# Mutating a nanobody against a Eubacteriales metallopeptidase family protein

Target sequence: MMPDIDTFTAWTDEACERLPEIFFRDLNLGVVVSEDLKISPDAIDDDLFILGQYERSAMGKAIYIYYGSFMKMYSDYTDNEIKDMIYHVLKHEFTHHMEGLANFRDLEVEDEIQLARYKEMKKNDHK

Starting nanobody, numbered sequentially: QVQLQESGGGLVQPGGSLRLSCAASGTFLRMGAVGWYRQAPGKERELVASIIPNGKTSYAESVEGRFTISRDNVKNTLYLQMNSLKPEDTAMYYCRDFIWDSWGQGTQVTVSS

Every structure and binding outcome here comes from prediction, and none from measurement.

## R96I

Problem: The nanobody's R96, in CDR3, forms a salt bridge with the target's D42. What does R96I do?

Solution: Predicted binding is essentially unchanged, so the starting design remains the baseline. I96 makes no lasting target contact, and the nanobody's A33 loses the target's M73. The salt bridge appears dispensable here.

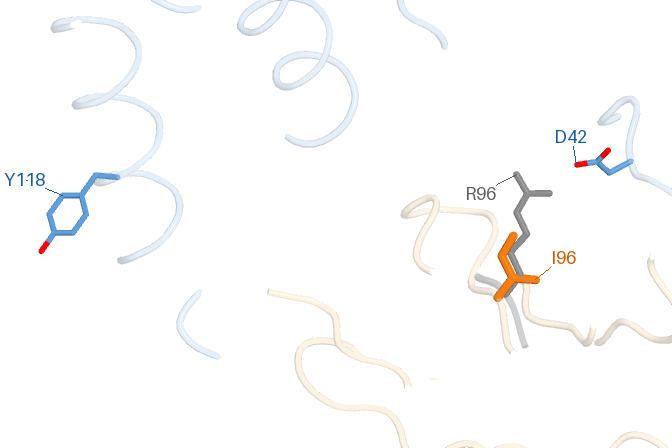
R96I with the target's D42 and Y118; in all close-ups, old side chains are gray, new ones orange and target residues blue. Here and below, any dashes link polar atoms that lie close in one sampled model; the text goes by what most predictions agree on, which may be fewer bonds.

## F28S

Problem: F28, in CDR1, has no consistent contact with the target. How does F28S compare?

Solution: It is predicted to bind better and becomes the baseline. S28 does not engage the target either, so contacts leave the gain unexplained.

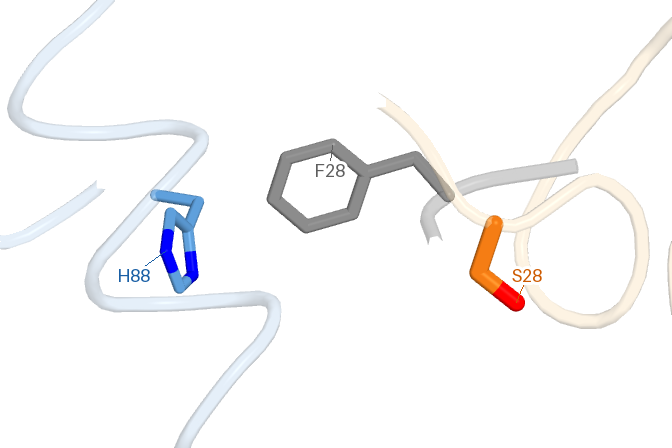
F28S with the target's H88.

## I99W

Problem: I99, in CDR3, rests against the target's L51, M73 and M85. What happens with I99W?

Solution: The mutation is expected to reduce affinity sharply. W99 keeps L51 and M85 and adds a backbone hydrogen bond to the target's H92, but loses M73. The nanobody's W100 also loses M85, suggesting that the bulky ring displaces its neighbor.

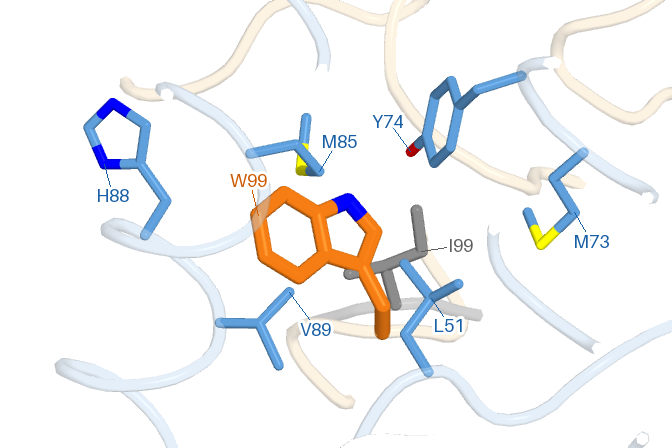
I99W among the target's L51, M73, M85 and H88.

## S58D

Problem: S58, in CDR2, lies against the target's I44 and D45 and hydrogen-bonds to D45 and D47. How does S58D fare?

Solution: This mutant is predicted to bind worse. D58 touches all three residues and bonds to the D45 backbone, but brings negative charge close to both aspartates. Repulsion probably makes it a poorer partner than a neutral hydroxyl.

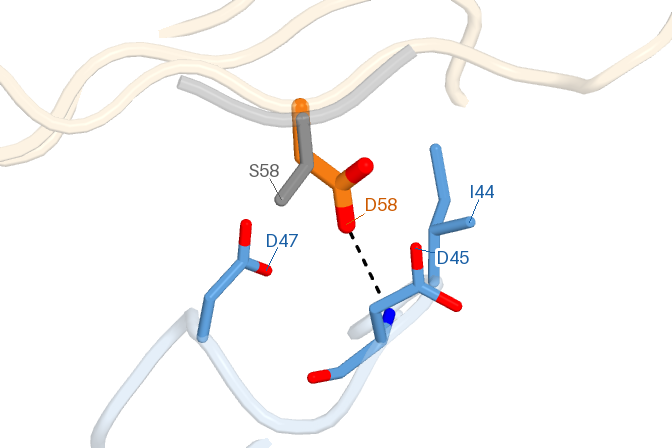
S58D beside the target's I44, D45 and D47.

## R30D + M31L + I99F

Problem: In CDR1, R30 contacts the target's Y77 and forms a salt bridge with E81, while M31 nestles among Y74, Y77, E81 and M85. I99 meets the target's L51, M73 and M85. What does R30D + M31L + I99F do?

Solution: The trio is expected to hurt badly, and the nanobody cannot be placed reliably. Charge reversal near the target's E81 and altered hydrophobic shapes are plausible causes, but cannot be separated.

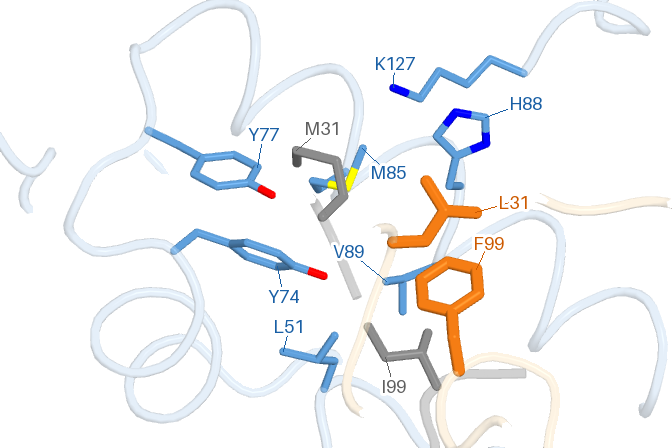
I99F and M31L with the target's L51, Y74, Y77 and M85.

## P53L + K56R + I99L

Problem: In CDR2, P53 sits against the target's M73, Y74 and Y77, and K56 forms a salt bridge with D47. I99 touches the target's L51, M73 and M85. How does P53L + K56R + I99L compare?

Solution: It is far inferior by the score. R56 keeps the salt bridge and L53 the packing, but position 53 loses its backbone hydrogen bond to the target's Y77, and L99 loses M73. The nanobody's R30 also lets go of Y77 and E81. Despite new contacts elsewhere, this suggests a shifted fit that no single mutation can be blamed for.

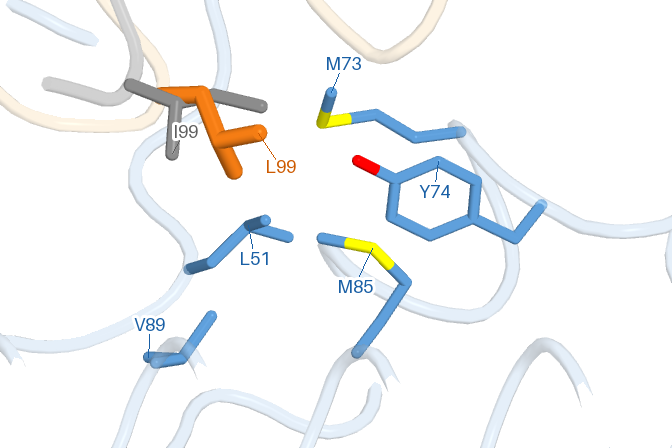
I99L with the target's L51, M73 and M85.

## S50E + S58F + Y59F

Problem: In CDR2, S50 touches the target's L48, S58 hydrogen-bonds to D45 and D47, and Y59 grazes I44. What follows from S50E + S58F + Y59F?

Solution: The set is predicted to diminish binding greatly, and no dependable binding mode emerges. Phenylalanine cannot make serine's side-chain hydrogen bonds, and glutamate adds negative charge near an acidic loop. Either could contribute.

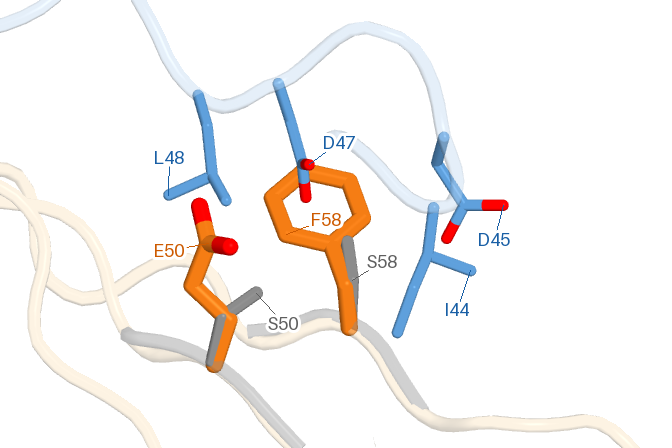
S58F and S50E, overlaid on the baseline pose, with the target's I44, D45, D47 and L48.

## K56T + T57I + Y59V

Problem: K56 forms a salt bridge with the target's D47, while T57 and Y59 only brush D47 and I44, respectively. What does K56T + T57I + Y59V do?

Solution: The combination is expected to enhance affinity and becomes the baseline. T56 touches the target's D47 without a salt bridge, I57 and V59 stay marginal, and I99 loses M73. Contacts do not explain the gain. All three new residues are beta-branched and might steady the local strand, but none can be credited alone.

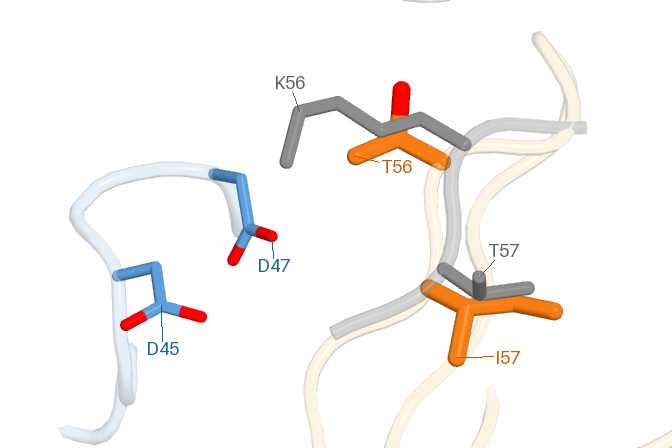
K56T and T57I near the target's D45 and D47.

## I99R

Problem: I99 now rests on the target's L51 and M85. How does I99R fare?

Solution: It is predicted to bind much worse. R99 keeps only M85, and W100 loses the target's M85 and V89. A long, charged side chain probably suits this hydrophobic patch poorly and, like tryptophan, unsettles its neighbor.

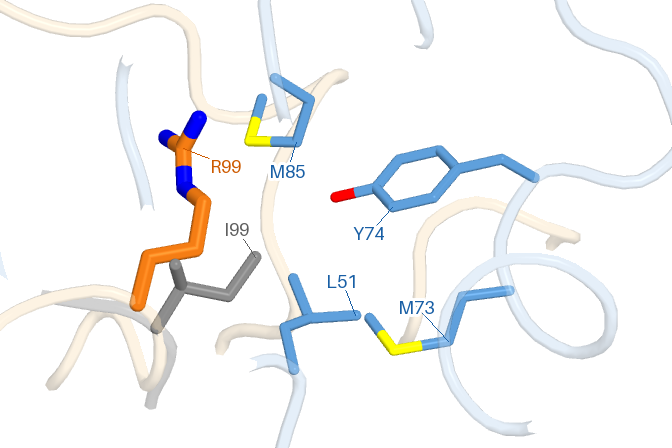
I99R with the target's L51, M73, Y74 and M85.

## R30V + S50G + T56Q

Problem: R30 engages the target's Y77 and E81, S50 now has no regular contact, and T56 touches D47. What happens with R30V + S50G + T56Q?

Solution: A large drop in affinity is predicted, with the nanobody's position left uncertain. Valine cannot form a salt bridge with the target's E81, and glycine may loosen CDR2, but their effects are not isolated.

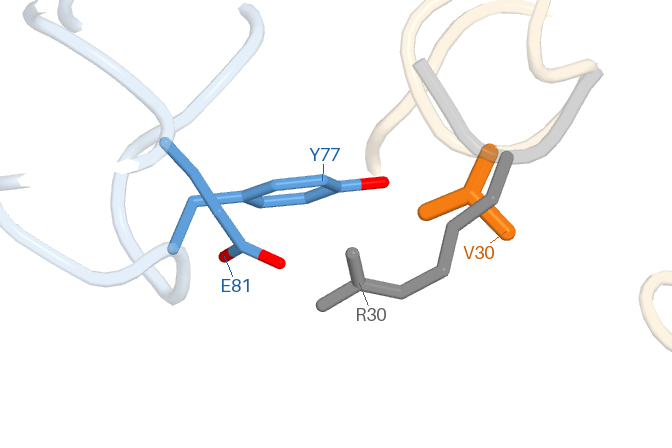
R30V, overlaid on the baseline pose, with the target's Y77 and E81.

## P53I

Problem: P53 fits against the target's M73, Y74 and Y77, with a backbone hydrogen bond to Y77. What does P53I do?

Solution: This mutation is expected to hurt severely, and the model finds no convincing placement. Hydrophobicity alone seems insufficient: proline's compact ring probably both fits the site and shapes the loop.

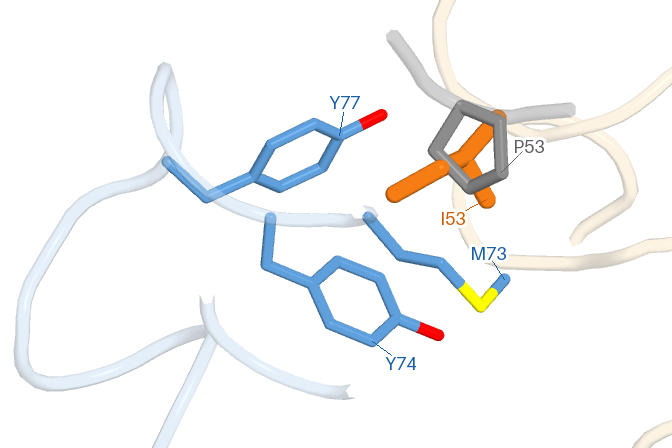
P53I with the target's M73, Y74 and Y77.

## R96N

Problem: R96 pairs with the target's D42. How does R96N compare?

Solution: The mutant is inferior by the score, and N96 makes no stable target contact. Isoleucine gave up the same salt bridge without penalty, so that loss is an incomplete explanation. Asparagine may suit the surroundings less well, though the baselines also differ.

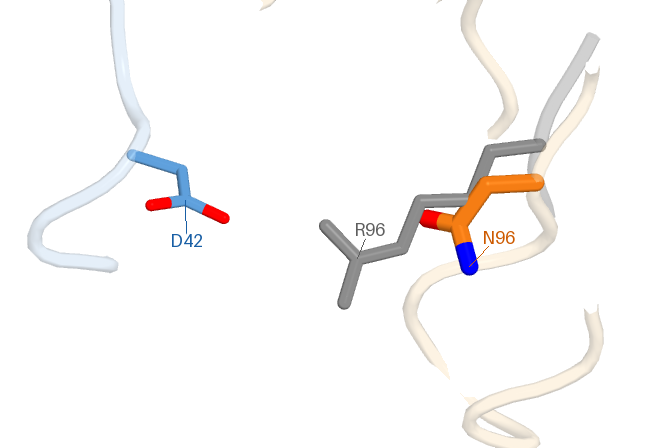
R96N with the target's D42.

## M31Y + A33I + I99Y

Problem: M31 contacts the target's Y74, Y77, E81 and M85, A33 skims L48 and M73, and I99 meets L51 and M85. What comes of M31Y + A33I + I99Y?

Solution: Predicted binding falls steeply, and the complex has no trustworthy arrangement. All three side chains grow, so crowding is plausible, though its source is unresolved.

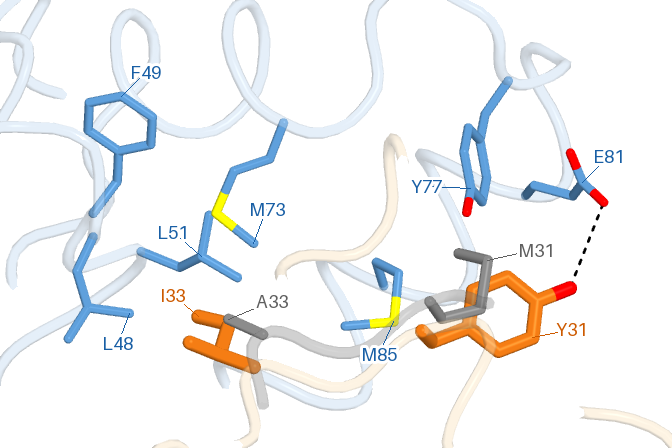
M31Y and A33I with the target's L48, M73, Y77 and M85.

## P53D

Problem: P53 lies against the target's M73, Y74 and Y77. How does P53D fare?

Solution: It is expected to reduce affinity greatly, and the docking is unreliable. Aspartate would bring charge to a largely nonpolar site, but isoleucine also fared badly, so losing proline's shape is the likelier common cause.

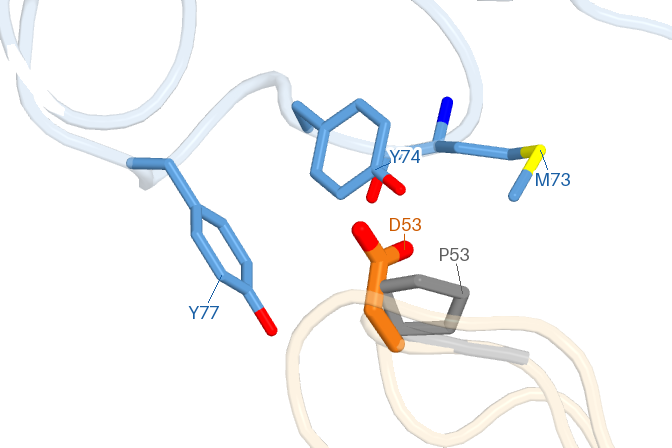
P53D, overlaid on the baseline pose, with the target's M73, Y74 and Y77.

## M31I

Problem: M31 reaches the target's Y74, Y77, E81 and M85, and its backbone hydrogen-bonds to Y74. What does M31I do?

Solution: The mutant is predicted to bind far worse. I31 keeps the hydrogen bond, but its packing shrinks to M85, and W100 loses the target's M85 and V89. A shorter, branched side chain apparently cannot match methionine's flexible reach.

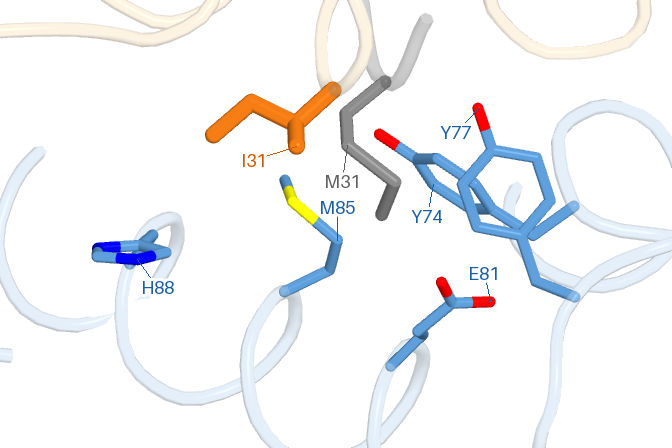
M31I among the target's Y74, Y77, E81 and M85.

## N54D

Problem: N54, in CDR2, hydrogen-bonds to the target's K72 backbone, and its own backbone bonds to that of M73. What happens with N54D?

Solution: The swap is predicted to diminish binding. D54 loses both bonds and only grazes those residues. Aspartate resembles asparagine in shape but lacks the amide hydrogen-bond donor, which probably anchors this turn.

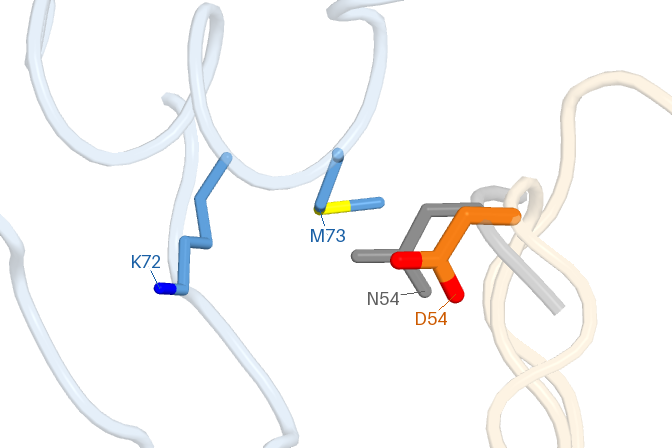
N54D beside the target's K72 and M73.

## R30S

Problem: R30 leans on the target's Y77, bonds to it through the backbone, and pairs with E81. How does R30S compare?

Solution: It is expected to hurt. S30 retains only the backbone bond, although A33 gains contact with the target's M73. Arginine's length and charge both seem useful here.

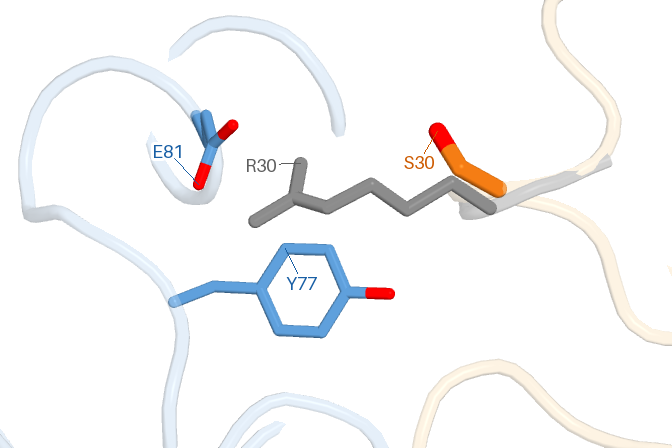
R30S with the target's Y77 and E81.

## M31L

Problem: M31 sits among the target's Y74, Y77, E81 and M85. What does M31L do on its own?

Solution: It is much inferior by the score. L31 keeps only the Y74 backbone bond and M85 contact. The nanobody's Y37 and L47 gain packing against the target's D42, but I99 loses L51, and W100 loses M85 and V89. As with isoleucine, branching seems to disturb a fit shared by CDR1 and CDR3.

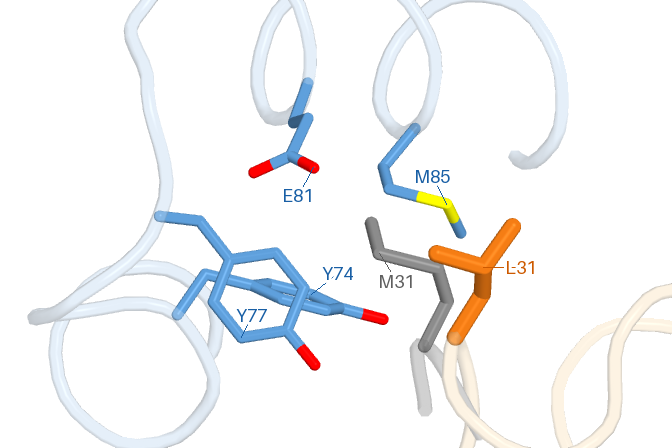
M31L among the target's Y74, Y77, E81 and M85.

## G32D

Problem: G32, in CDR1, makes no sustained target contact. How does G32D fare?

Solution: It is predicted to boost binding and becomes the baseline. D32 does not engage the target either. Replacing a flexible glycine may steady the loop, but contacts offer no explanation.

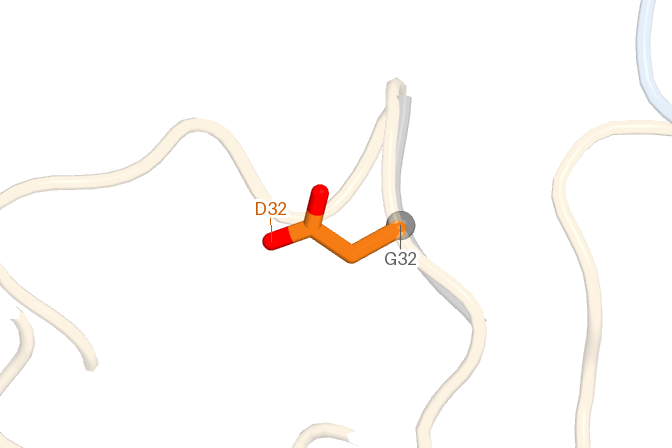
G32D, with no target residue close enough to draw.

## The final design

The best design carries F28S + G32D + K56T + T57I + Y59V. It is predicted to bind far better than the start, with a confidently modelled interface.

Final sequence: QVQLQESGGGLVQPGGSLRLSCAASGTSLRMDAVGWYRQAPGKERELVASIIPNGTISVAESVEGRFTISRDNVKNTLYLQMNSLKPEDTAMYYCRDFIWDSWGQGTQVTVSS

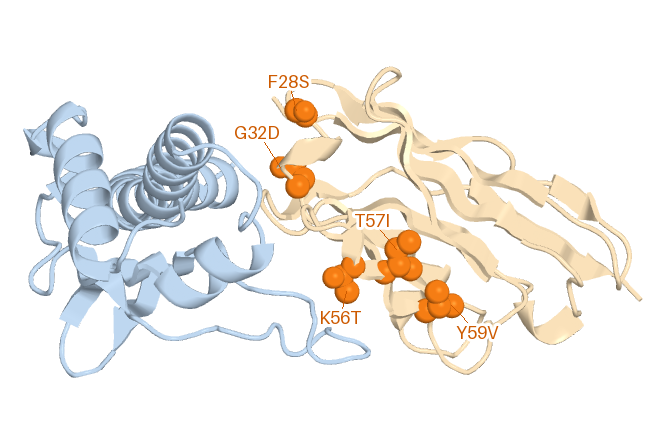
The final complex, with the target pale blue, the nanobody pale orange and side chains that differ from the start as orange spheres.

## What this target wants

The predictions favor closely fitted hydrophobic side chains against the target's M73, Y74, Y77, L51 and M85. The nanobody supplies flexible methionine at 31, proline at 53 and isoleucine at 99. Every replacement tried at these positions, alone or in combination, is predicted to bind far worse. W100 covers the target's M85, H88, V89 and H92, and F98 meets L48, though neither was mutated.

Among polar contacts, the predictions favor arginine at 30 for the target's Y77 and E81, asparagine's amide at 54 for the K72 backbone, and neutral serine at 58 for D45 and D47. Salt bridges from nanobody positions 56 and 96 look less essential, although asparagine at 96 is disfavored.

The modelled gains come from positions with peripheral contact or none, so the predictions favor exploring there while preserving the core. They argue against branching at 31, losing proline at 53, bulk or positive charge at 99, and aspartate at 54 or 58.